# Side-chain replacements in an antibody Fv against a 10 kDa chaperonin

The starting design was an antibody Fv of 223 residues, modelled against the strands and N-terminal loop of the 10 kDa chaperonin from Eutetramitia. All structures and outcomes here were computed, and none came from an assay.

Target sequence, possibly one domain of the protein: MSSRLRKLVPLFDRVLIKRVKVPEATQIQGIYVPESAKTKQNPEGEVVAVGDKVSLKVGDKVLLPEYEGGKVKFDGEQFDMYREDEILCKISEQ

Starting design: VH: QVQLVQSGAEVKKPGSSVKVSCKASGYTFTDYYMHWVRQAPGQGLEWMGWINPEDGETQYNEKFKGRVTITADKSTSTAYMELSSLRSEDTAVYYCARELYLPYYWGQGTTVTVSS VL: DIQMTQSPSSLSASVGDRVTITCKASQNIDKDLAWYQQKPGKAPKSLISSAKNLASGVPSRFSGSGSGTDFTLTISSLQPEDFATYFCQQDYSESGTFGQGTKVEIK

Co-folded model of the target and the binder:
């Protein structure tokens, strides 16, 4: 019999998010990337897990506040934890 | 849009090897585990293994350990599954699937036919 | 290995019917169960995670319930596009065992 894998289960209204990584300026050719290109827009994320009081669904794409959520590193994986009311919008695919 | 695009169908002889590719787009490739699952004709789904593309760590279904090798290329966002010493019982559709804790997001499948 | 047993193996139903599919695990798997829909010639599509959490984009007529060893997928009002085979999967262990599937045919 296999042992249970360890998993994060958000409590209450918490949402576990994987942020969409904006490529770092790895395409920086020194001065080829203007300062305006470093101005960040609101980050996007994908909902990975939800608490019992959450209406968002796993797999939803969302728009996040400019601030980072609670950073979570667990078993070598990195996530952001938000309260649902901190998440700005779902991103519709219509 | 998350997309997993797999290589085309293959016909192989017993004893040979097959290597199936799975090109990922629409998400950060290194942030999610990639699974390989197969489905023999008229049968259910059978998990083969996973890879963490960030560090190359793998885990294999013991049934296939020794014959399966899963790899990933970060620079092309592509995962690979190689199955060696093929037998007729290995005839199946092979899927890659991105883990989102659960549920998975699936590639379109690659048909591998093993016949003499 | 954890065995997952689905019932029935197949069923026929009419549009508008309530359809119930069950999945039994050979041991307690808490809520670590997912449901998938697969149409002929297509890859599986995710429906439900953690026994009851509907995946993004899945119609609300689908619902899941259960914990421990007994789990249920319910389609409250069957639609023509719901003709498919449905699979459960446990993710309690790394092996991720699947059920053998339930084929739903529309009359």
């Amino acid at each position: 019999m296999s042992s249970r894998l360890r998993k994060l289960v958000p409590l209450f209204d918490r949402v576990l998010i994987k942020r969409v990584k904006v490529p770092e300026a790895t395409q920086i050719q020194g001065i080829y990337v203007p300062e305006s290109a470093k101005t960040k827009q609101n980050p996007e994320g994908e909902v990975v897990a939800v608490g019992d009081k959450v209406s968002l669904k796993v797999g939803d794409k969302v728009l996040l506040p400019e601030y980072e959520g609670g950073k979570v590193k667990f078993d070598g994986e990195q996530f952001d934890m938000y309260r649902e009311d901190e998440i700005l919008c779902k991103i519709s695919e219509q | 849009q998350v997309q997993l695009v797999q290589s085309g169908a293959e016909v192989k002889k017993p004893g040979s090897s097959v290597k199936v590719s799975c090109k990922a787009s629409g998400y950060t490739f290194t942030d999610y585990y990639m699974h390989w699952v197969r489905q023999a004709p008229g049968q259910g789904l059978e998990w083969m293994g996973w890879i963490n593309p960030e560090d190359g760590e793998t885990q294999y279904n013991e049934k296939f350990k020794g014959r399966v090798t899963i790899t990933a290329d970060k620079s092309t966002s592509t995962a690979y599954m190689e199955l060696s010493s093929l037998r007729s019982e290995d005839t199946a559709v092979y899927y890659c699937a991105r883990e989102l804790y659960l549920p998975y997001y699936w590639g379109q499948g690659t048909t591998v036919t093993v016949s003499s | 290995d954890i065995q997952m047993t689905q019932s029935p193996s197949s069923l026929s139903a009419s549009v508008g019917d309530r359809v119930t599919i069950t999945c039994k695990a050979s041991q307690n798997i808490d809520k670590d169960l997912a449901w998938y829909q697969q149409k002929p010639g297509k890859a599986p599509k995710s429906l439900i995670s953690s026994a009851k959490n509907l995946a993004s984009g899945v119609p609300s007529r689908f619902s899941g319930s259960g914990s421990g060893t007994d789990f249920t997928l319910t389609i409250s009002s069957l639609q023509p596009e719901d003709f498919a085979t449905y699979f459960c999967q446990q993710d309690y262990s790394e092996s991720g065992t699947f059920g053998q599937g339930t084929k739903v045919e529309i009359k």

Binder residues are marked HC (heavy chain) or LC (light chain), and unmarked residues belong to the target. Numbering is sequential along each chain and follows no antibody scheme.

In CDR-H1, HC T28 and HC D31 lay against target K21, with HC D31 forming a salt bridge. Target E46 took a hydrogen bond from HC Y32 and a salt bridge from HC R98. Further along CDR-H3, HC L100 and HC Y101 rested on V48, and the tyrosine also reached K7 and L8. LC D32 and LC D91 paired with K7, while LC S56 in CDR-L2 lay along V58, G59 and D60.

Each candidate was built from, and compared with, the best design so far, called the reference.

## Candidate 1: HC R98K and HC L102F

With HC R98K and HC L102F, both in CDR-H3, predicted affinity was lower, and the starting design remained the reference. The lysine kept the salt bridge to target E46, and the phenylalanine settled against V58, which the leucine had only grazed. Nearby, HC Y101 lost its contact with V48. Lysine offers fewer hydrogen-bonding geometries than arginine and may have been a poorer partner for E46, but the effects of the two replacements could not be separated.

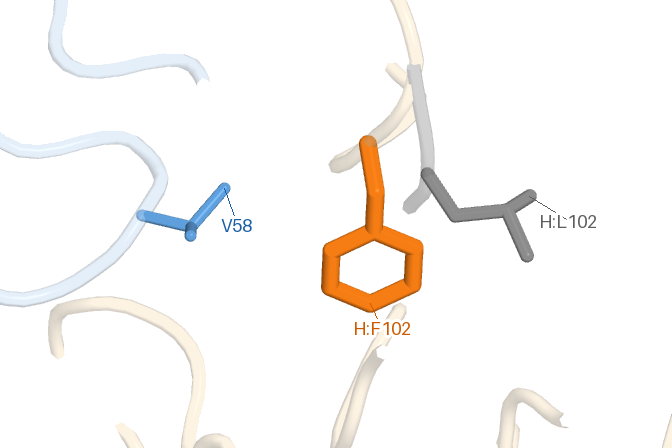
HC L102F beside target V58, with the old side chain in gray, the new one in orange and the target in blue. Here and below, any dashes link polar atoms that lie close in one sampled model; the description keeps to bonds found in a majority of the models.

## Candidate 2: HC Y33H and HC N52K

HC Y33H in CDR-H1 and HC N52K in CDR-H2 came out ahead in the prediction, and both were carried forward. The histidine hydrogen-bonded to target E77, which the tyrosine had merely brushed. The asparagine had made no lasting contact, whereas the lysine just reached D75 and E77, where a positive charge plausibly suited the acidic surface.

Elsewhere, HC Y101 gained L16, LC I2 and LC Q27 engaged S2, and HC L100 left V48. Neither replacement was tested alone, so the credit belonged to the pair.

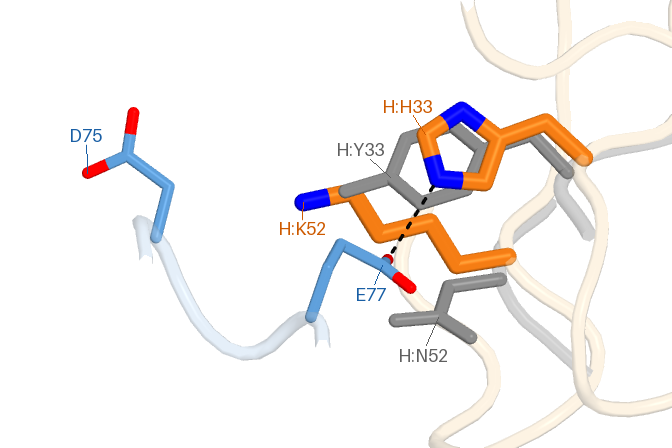
HC Y33H and HC N52K with target D75 and E77.

## Candidate 3: HC L102I

HC L102I left predicted affinity about the same and was not kept. In the reference, the leucine lay against target E46, V48 and V58. Isoleucine retained the valines and gave up E46, suggesting that either aliphatic shape could serve this nonpolar patch.

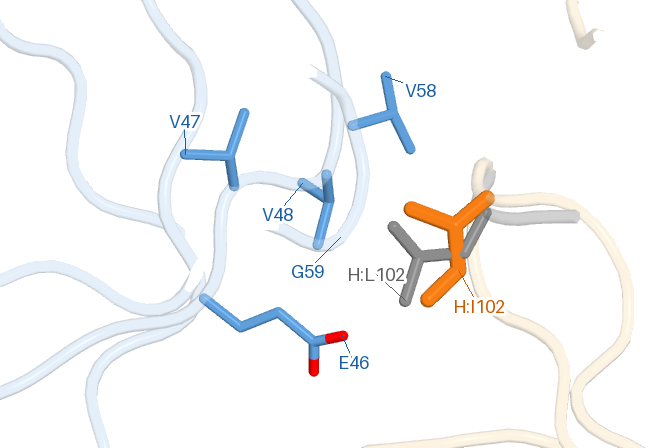
HC L102I among target E46, V47, V48, V58 and G59.

## Candidate 4: HC R98V

Predicted affinity fell sharply with HC R98V, and the reference stood. The arginine had formed a salt bridge with target E46, which a short, uncharged valine cannot do. That loss was a likely cause, although the complex could not be modelled reliably enough to read new contacts.

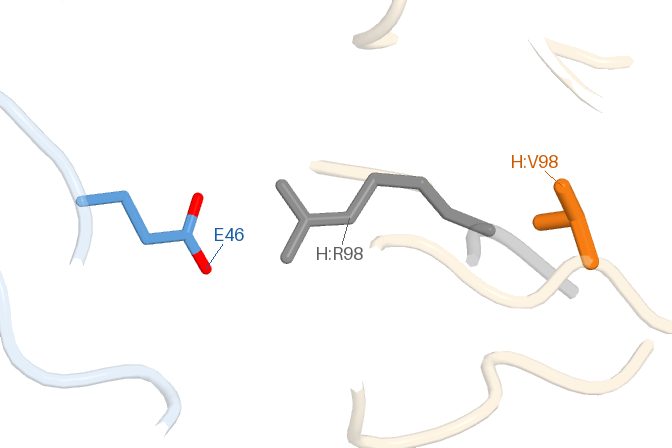
HC R98V with target E46.

## Candidate 5: HC R98H and LC A55V

The combination of HC R98H and LC A55V was predicted to impair binding and was set aside. Histidine, shorter than arginine and mostly neutral, made no stable target contact. HC Y105 picked up a hydrogen bond to E46, apparently too little to make up for the salt bridge. The bond from HC H33 to E77 also disappeared, as did the contacts of HC L100 with K18 and LC Q27 with M1.

In CDR-L2, the valine skimmed K57 and V58 just as the alanine had. The contacts therefore pointed toward the HC replacement without isolating it.

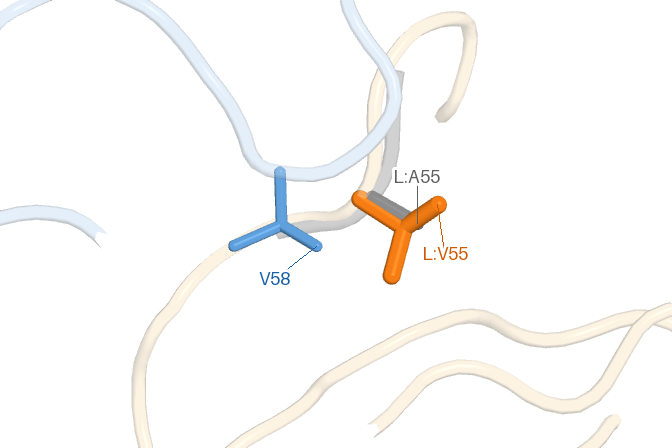
LC A55V beside target V58.

## Candidate 6: LC S56L

LC S56L came out far behind in the prediction and was dropped. Leucine preserved this CDR-L2 position's backbone hydrogen bond with target V58 and still lay against G59 and D60, but it had no hydroxyl to bond to D60. Farther away, HC T28 lost K21, and LC Q27 lost M1 and S2. A small polar side chain appeared to suit the site, since leucine put nonpolar bulk beside a carboxylate and removed its partner.

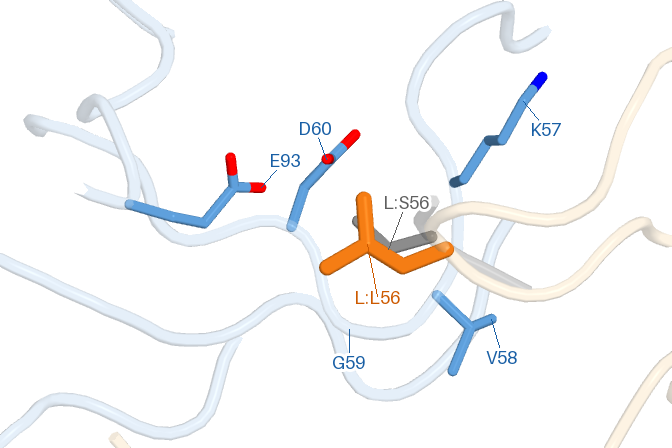
LC S56L with target K57, V58, G59, D60 and E93.

## Candidate 7: HC D31F

Predicted affinity was lower with HC D31F, so the aspartate stayed. The phenylalanine still rested on target K18 and K21, but the salt bridge to K21 was gone. Covering these lysines seemed to be worth less than also complementing their charge.

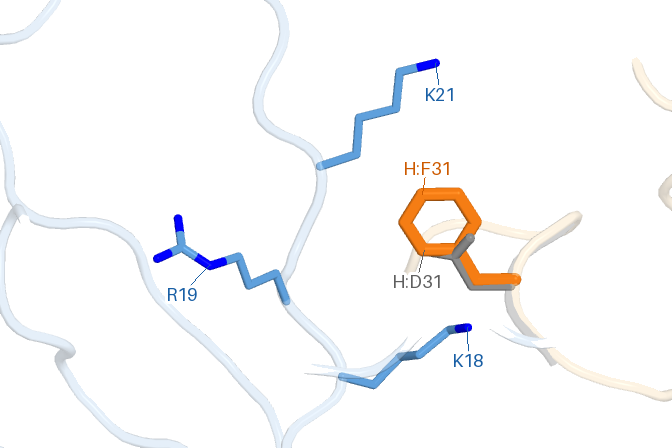
HC D31F near target K18, R19 and K21.

## Candidate 8: HC L102R

HC L102R made no appreciable difference to predicted affinity, and the reference was unchanged. The leucine's contacts with target E46, V48 and V58 gave way to a positive charge close to K7. LC Q27 also lost its bond to the S2 backbone, and LC Y92 lost S3. These changes looked unfavorable, so the contacts did not explain the even result.

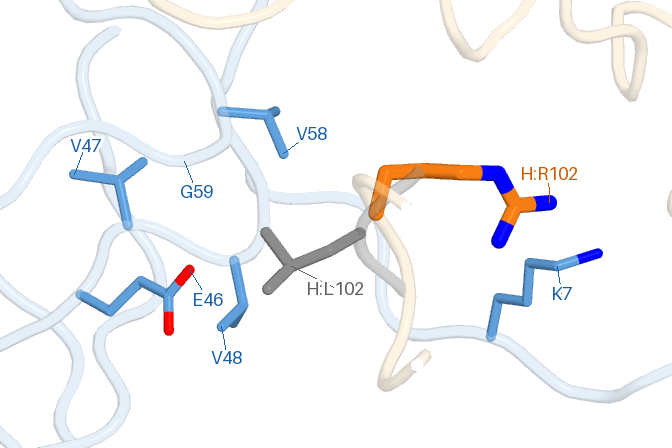
HC L102R with target K7, E46, V48 and V58.

## Candidate 9: LC S93M

LC S93M, in CDR-L3, came out level in the prediction and was not adopted. The serine had made only glancing contact with target S2, S3 and L5, while methionine lay against S3 and R4. LC E94 and LC S95 gained hydrogen bonds to S3 and S2, respectively, and HC P103 reached G59. However, LC I2 and LC Q27 lost contacts at the target's N-terminus, so gains and losses may have cancelled.

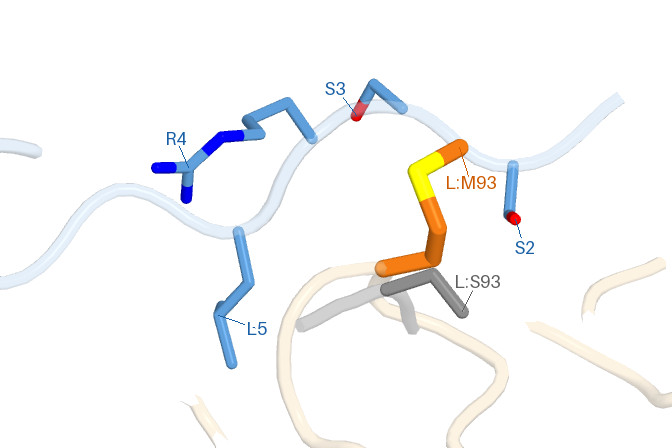
LC S93M alongside target S2, S3, R4 and L5.

## Candidate 10: HC R98Y

With HC R98Y, predicted affinity fell, and the arginine was retained. Tyrosine scarcely reached target E46, and the Fv shifted on the target. HC H33 now met S3, and HC H35 and HC W47 met M1, while HC H33 lost E77 and HC L100 lost K18 and F79. The new N-terminal contacts apparently did not offset these losses and the missing salt bridge.

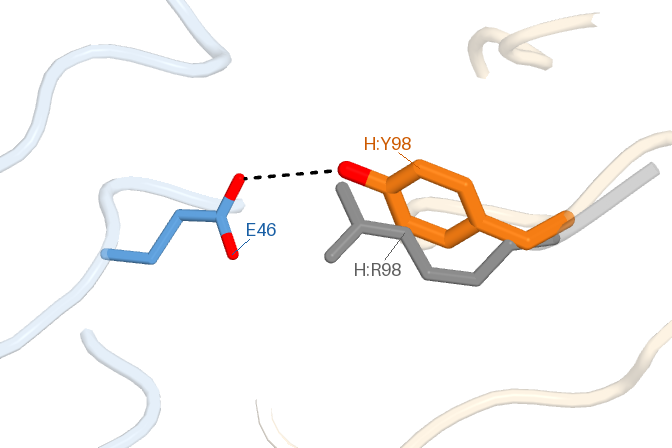
HC R98Y with target E46.

## Candidate 11: HC Y101G

HC Y101G was predicted to impair binding and was not kept. This CDR-H3 tyrosine had spanned target K7, L8, L16, V48 and F79 and hydrogen-bonded to the L8 backbone. Glycine left only a faint contact with V48. HC L100 moved onto that valine, and LC Y92 lost S3. Removing the ring from a largely hydrophobic patch was the probable cost.

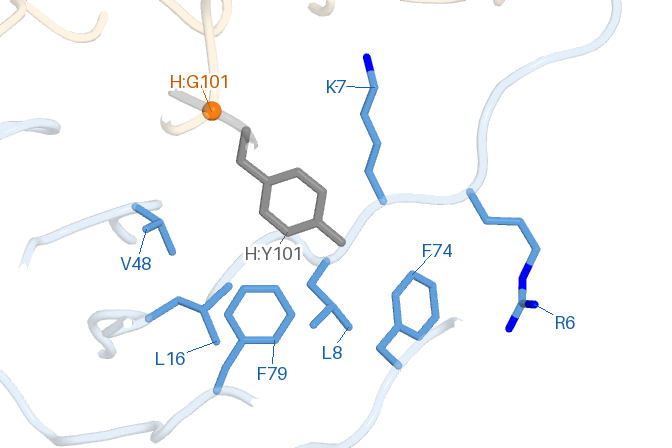
HC Y101G among target K7, L8, L16, V48 and F79.

## Candidate 12: LC K52D and LC S56W

Predicted affinity was far lower with LC K52D and LC S56W, and neither CDR-L2 replacement was carried forward. No trustworthy arrangement of the complex emerged, so any explanation rested on the old contacts. The lysine had been just within reach of target D52, which an aspartate might repel. Tryptophan removed the hydroxyl that bonded to D60 and added much bulk where leucine had already fared badly. Either or both could have been responsible.

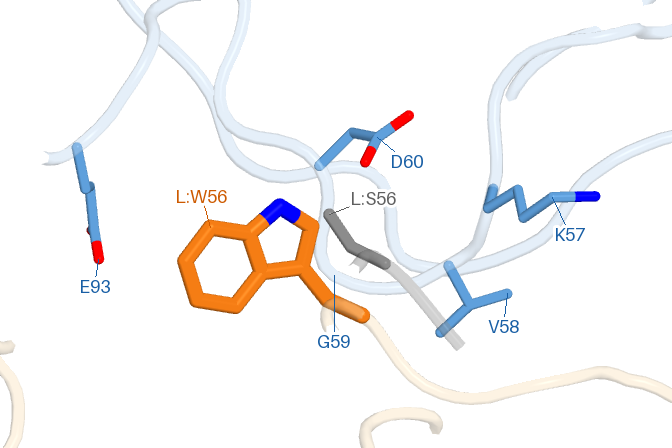
LC S56W with target K57, V58, G59, D60 and E93.

## Candidate 13: HC D31S and HC Y101F

HC D31S together with HC Y101F came out behind in the prediction, leaving the reference in place. The serine kept target K18 but lost K21, salt bridge included. The phenylalanine held L16, V48 and F79 but lost K7, L8 and the hydrogen bond to the L8 backbone. HC L100 gained V48, while HC H33 lost E77 and LC Y92 lost S3. Each replacement removed a polar interaction, and their shares of the decline remained unknown.

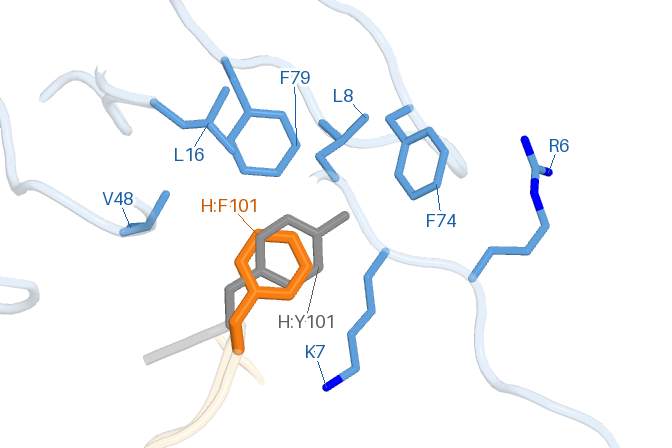
HC Y101F among target K7, L8, L16, V48 and F79.

## Candidate 14: LC Y92N

Predicted affinity rose with LC Y92N, and this candidate became the reference. The CDR-L3 tyrosine had lain against target S3 and R4, with a backbone hydrogen bond to L5, whereas the asparagine made no persistent contact. The Fv shifted, bringing HC H33 into a hydrogen bond with S3 and HC H35 against M1. In exchange, HC H33 gave up E77, HC Y32 left K18 and LC I2 left S2.

The benefit was probably indirect, with removal of the ring letting the target's N-terminus settle against the HC. Similar contacts had appeared with HC R98Y, but there they came at the expense of the arginine.

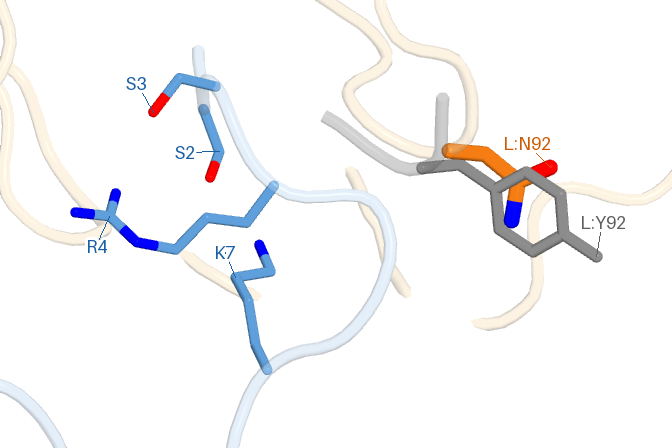
LC Y92N with target S2, S3, R4 and K7.

## Candidate 15: HC R98G

HC R98G was predicted to impair binding severely and was discarded. The arginine had still paired with target E46 in the shifted reference, and with glycine the Fv could not be placed with confidence. As with valine, the likely problem was the loss of both charge and reach, perhaps compounded here by a more flexible CDR-H3 base.

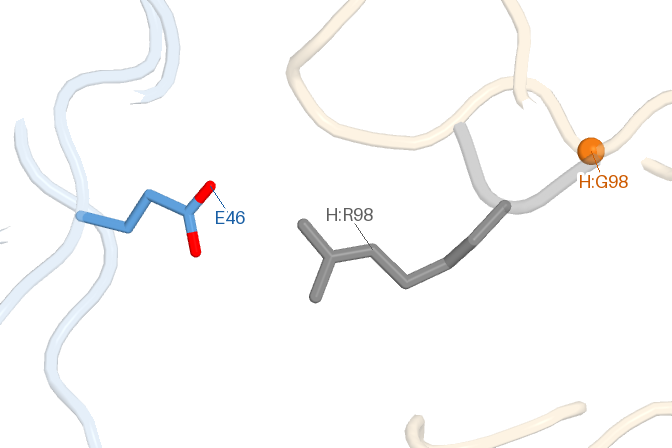
HC R98G with target E46.

## Candidate 16: HC L102F

On its own, HC L102F gave higher predicted affinity and was carried forward. Phenylalanine lay against target V58, as leucine had. Around it, HC Y101 exchanged A49 for F79 and HC Y104 gained G59, so the larger ring may have helped by adjusting how CDR-H3 sat. This cast suspicion on HC R98K in candidate 1, although the rest of the design had also changed since then.

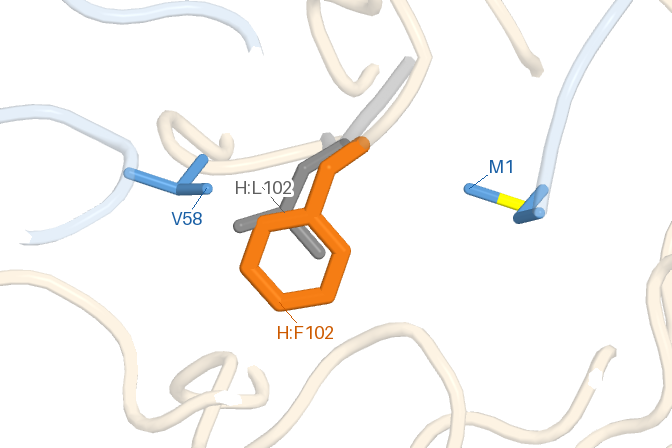
HC L102F with target M1 and V58.

## Candidate 17: LC K52T

Predicted affinity held about steady with LC K52T, and the lysine stayed. In this reference it formed a salt bridge with target D52, whereas threonine made no sustained contact. The bridge apparently added little, as can happen when the attraction between two charges barely repays the cost of shedding their water.

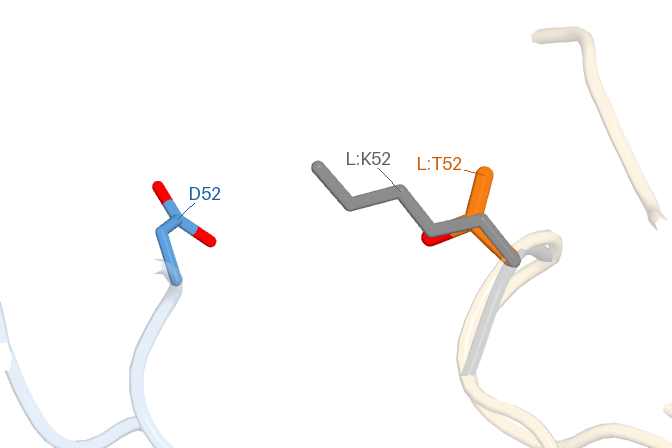
LC K52T with target D52.

## The resulting design

Candidate 16 was the best overall, with far higher predicted affinity than the start and a confidently modelled interface. It carried HC Y33H, HC N52K, HC L102F and LC Y92N.

Final design: VH: QVQLVQSGAEVKKPGSSVKVSCKASGYTFTDYHMHWVRQAPGQGLEWMGWIKPEDGETQYNEKFKGRVTITADKSTSTAYMELSSLRSEDTAVYYCARELYFPYYWGQGTTVTVSS VL: DIQMTQSPSSLSASVGDRVTITCKASQNIDKDLAWYQQKPGKAPKSLISSAKNLASGVPSRFSGSGSGTDFTLTISSLQPEDFATYFCQQDNSESGTFGQGTKVEIK

Target M1 sat between the two chains, against HC H35, HC P103 and the framework residues HC V37, HC W47 and HC W106. LC Q89 and LC D91 hydrogen-bonded to its backbone. HC H33 bonded to S3 and R4, while HC E99 bonded to S2 and S3 and formed a salt bridge with R4. The original polar links to L8, K21, E46 and D60 persisted.

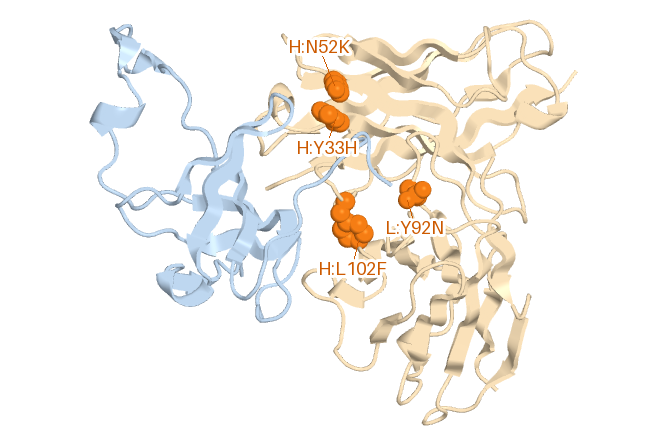
The whole final complex, with the target in pale blue, the binder in pale orange and the side chains that differ from the start as orange spheres.

## What this target wants from a binder

The predictions most consistently favored HC R98 opposite target E46. Every candidate that replaced it fell behind, those with valine or glycine by a wide margin. They also favored a small hydrogen-bonding side chain at LC S56 beside D60, an acid at HC D31 beside K21, and a tyrosine at HC Y101 to cover L16, V48 and F79 while bonding to the L8 backbone.

The modelled gains came from HC H33 and HC K52 as a pair, from the smaller LC N92, which seemed to let the target's N-terminus move toward the HC, and from HC F102 against V58. HC position 102 also tolerated isoleucine and arginine in an earlier reference, and LC S93M and LC K52T made little difference, so a contact gained or lost did not always change the prediction.

The predictions argued against removing the charges facing E46 and K21, stripping the ring from HC Y101, or placing a bulky hydrophobic side chain at LC position 56. They favored keeping those anchors intact and adjusting the loop residues around them.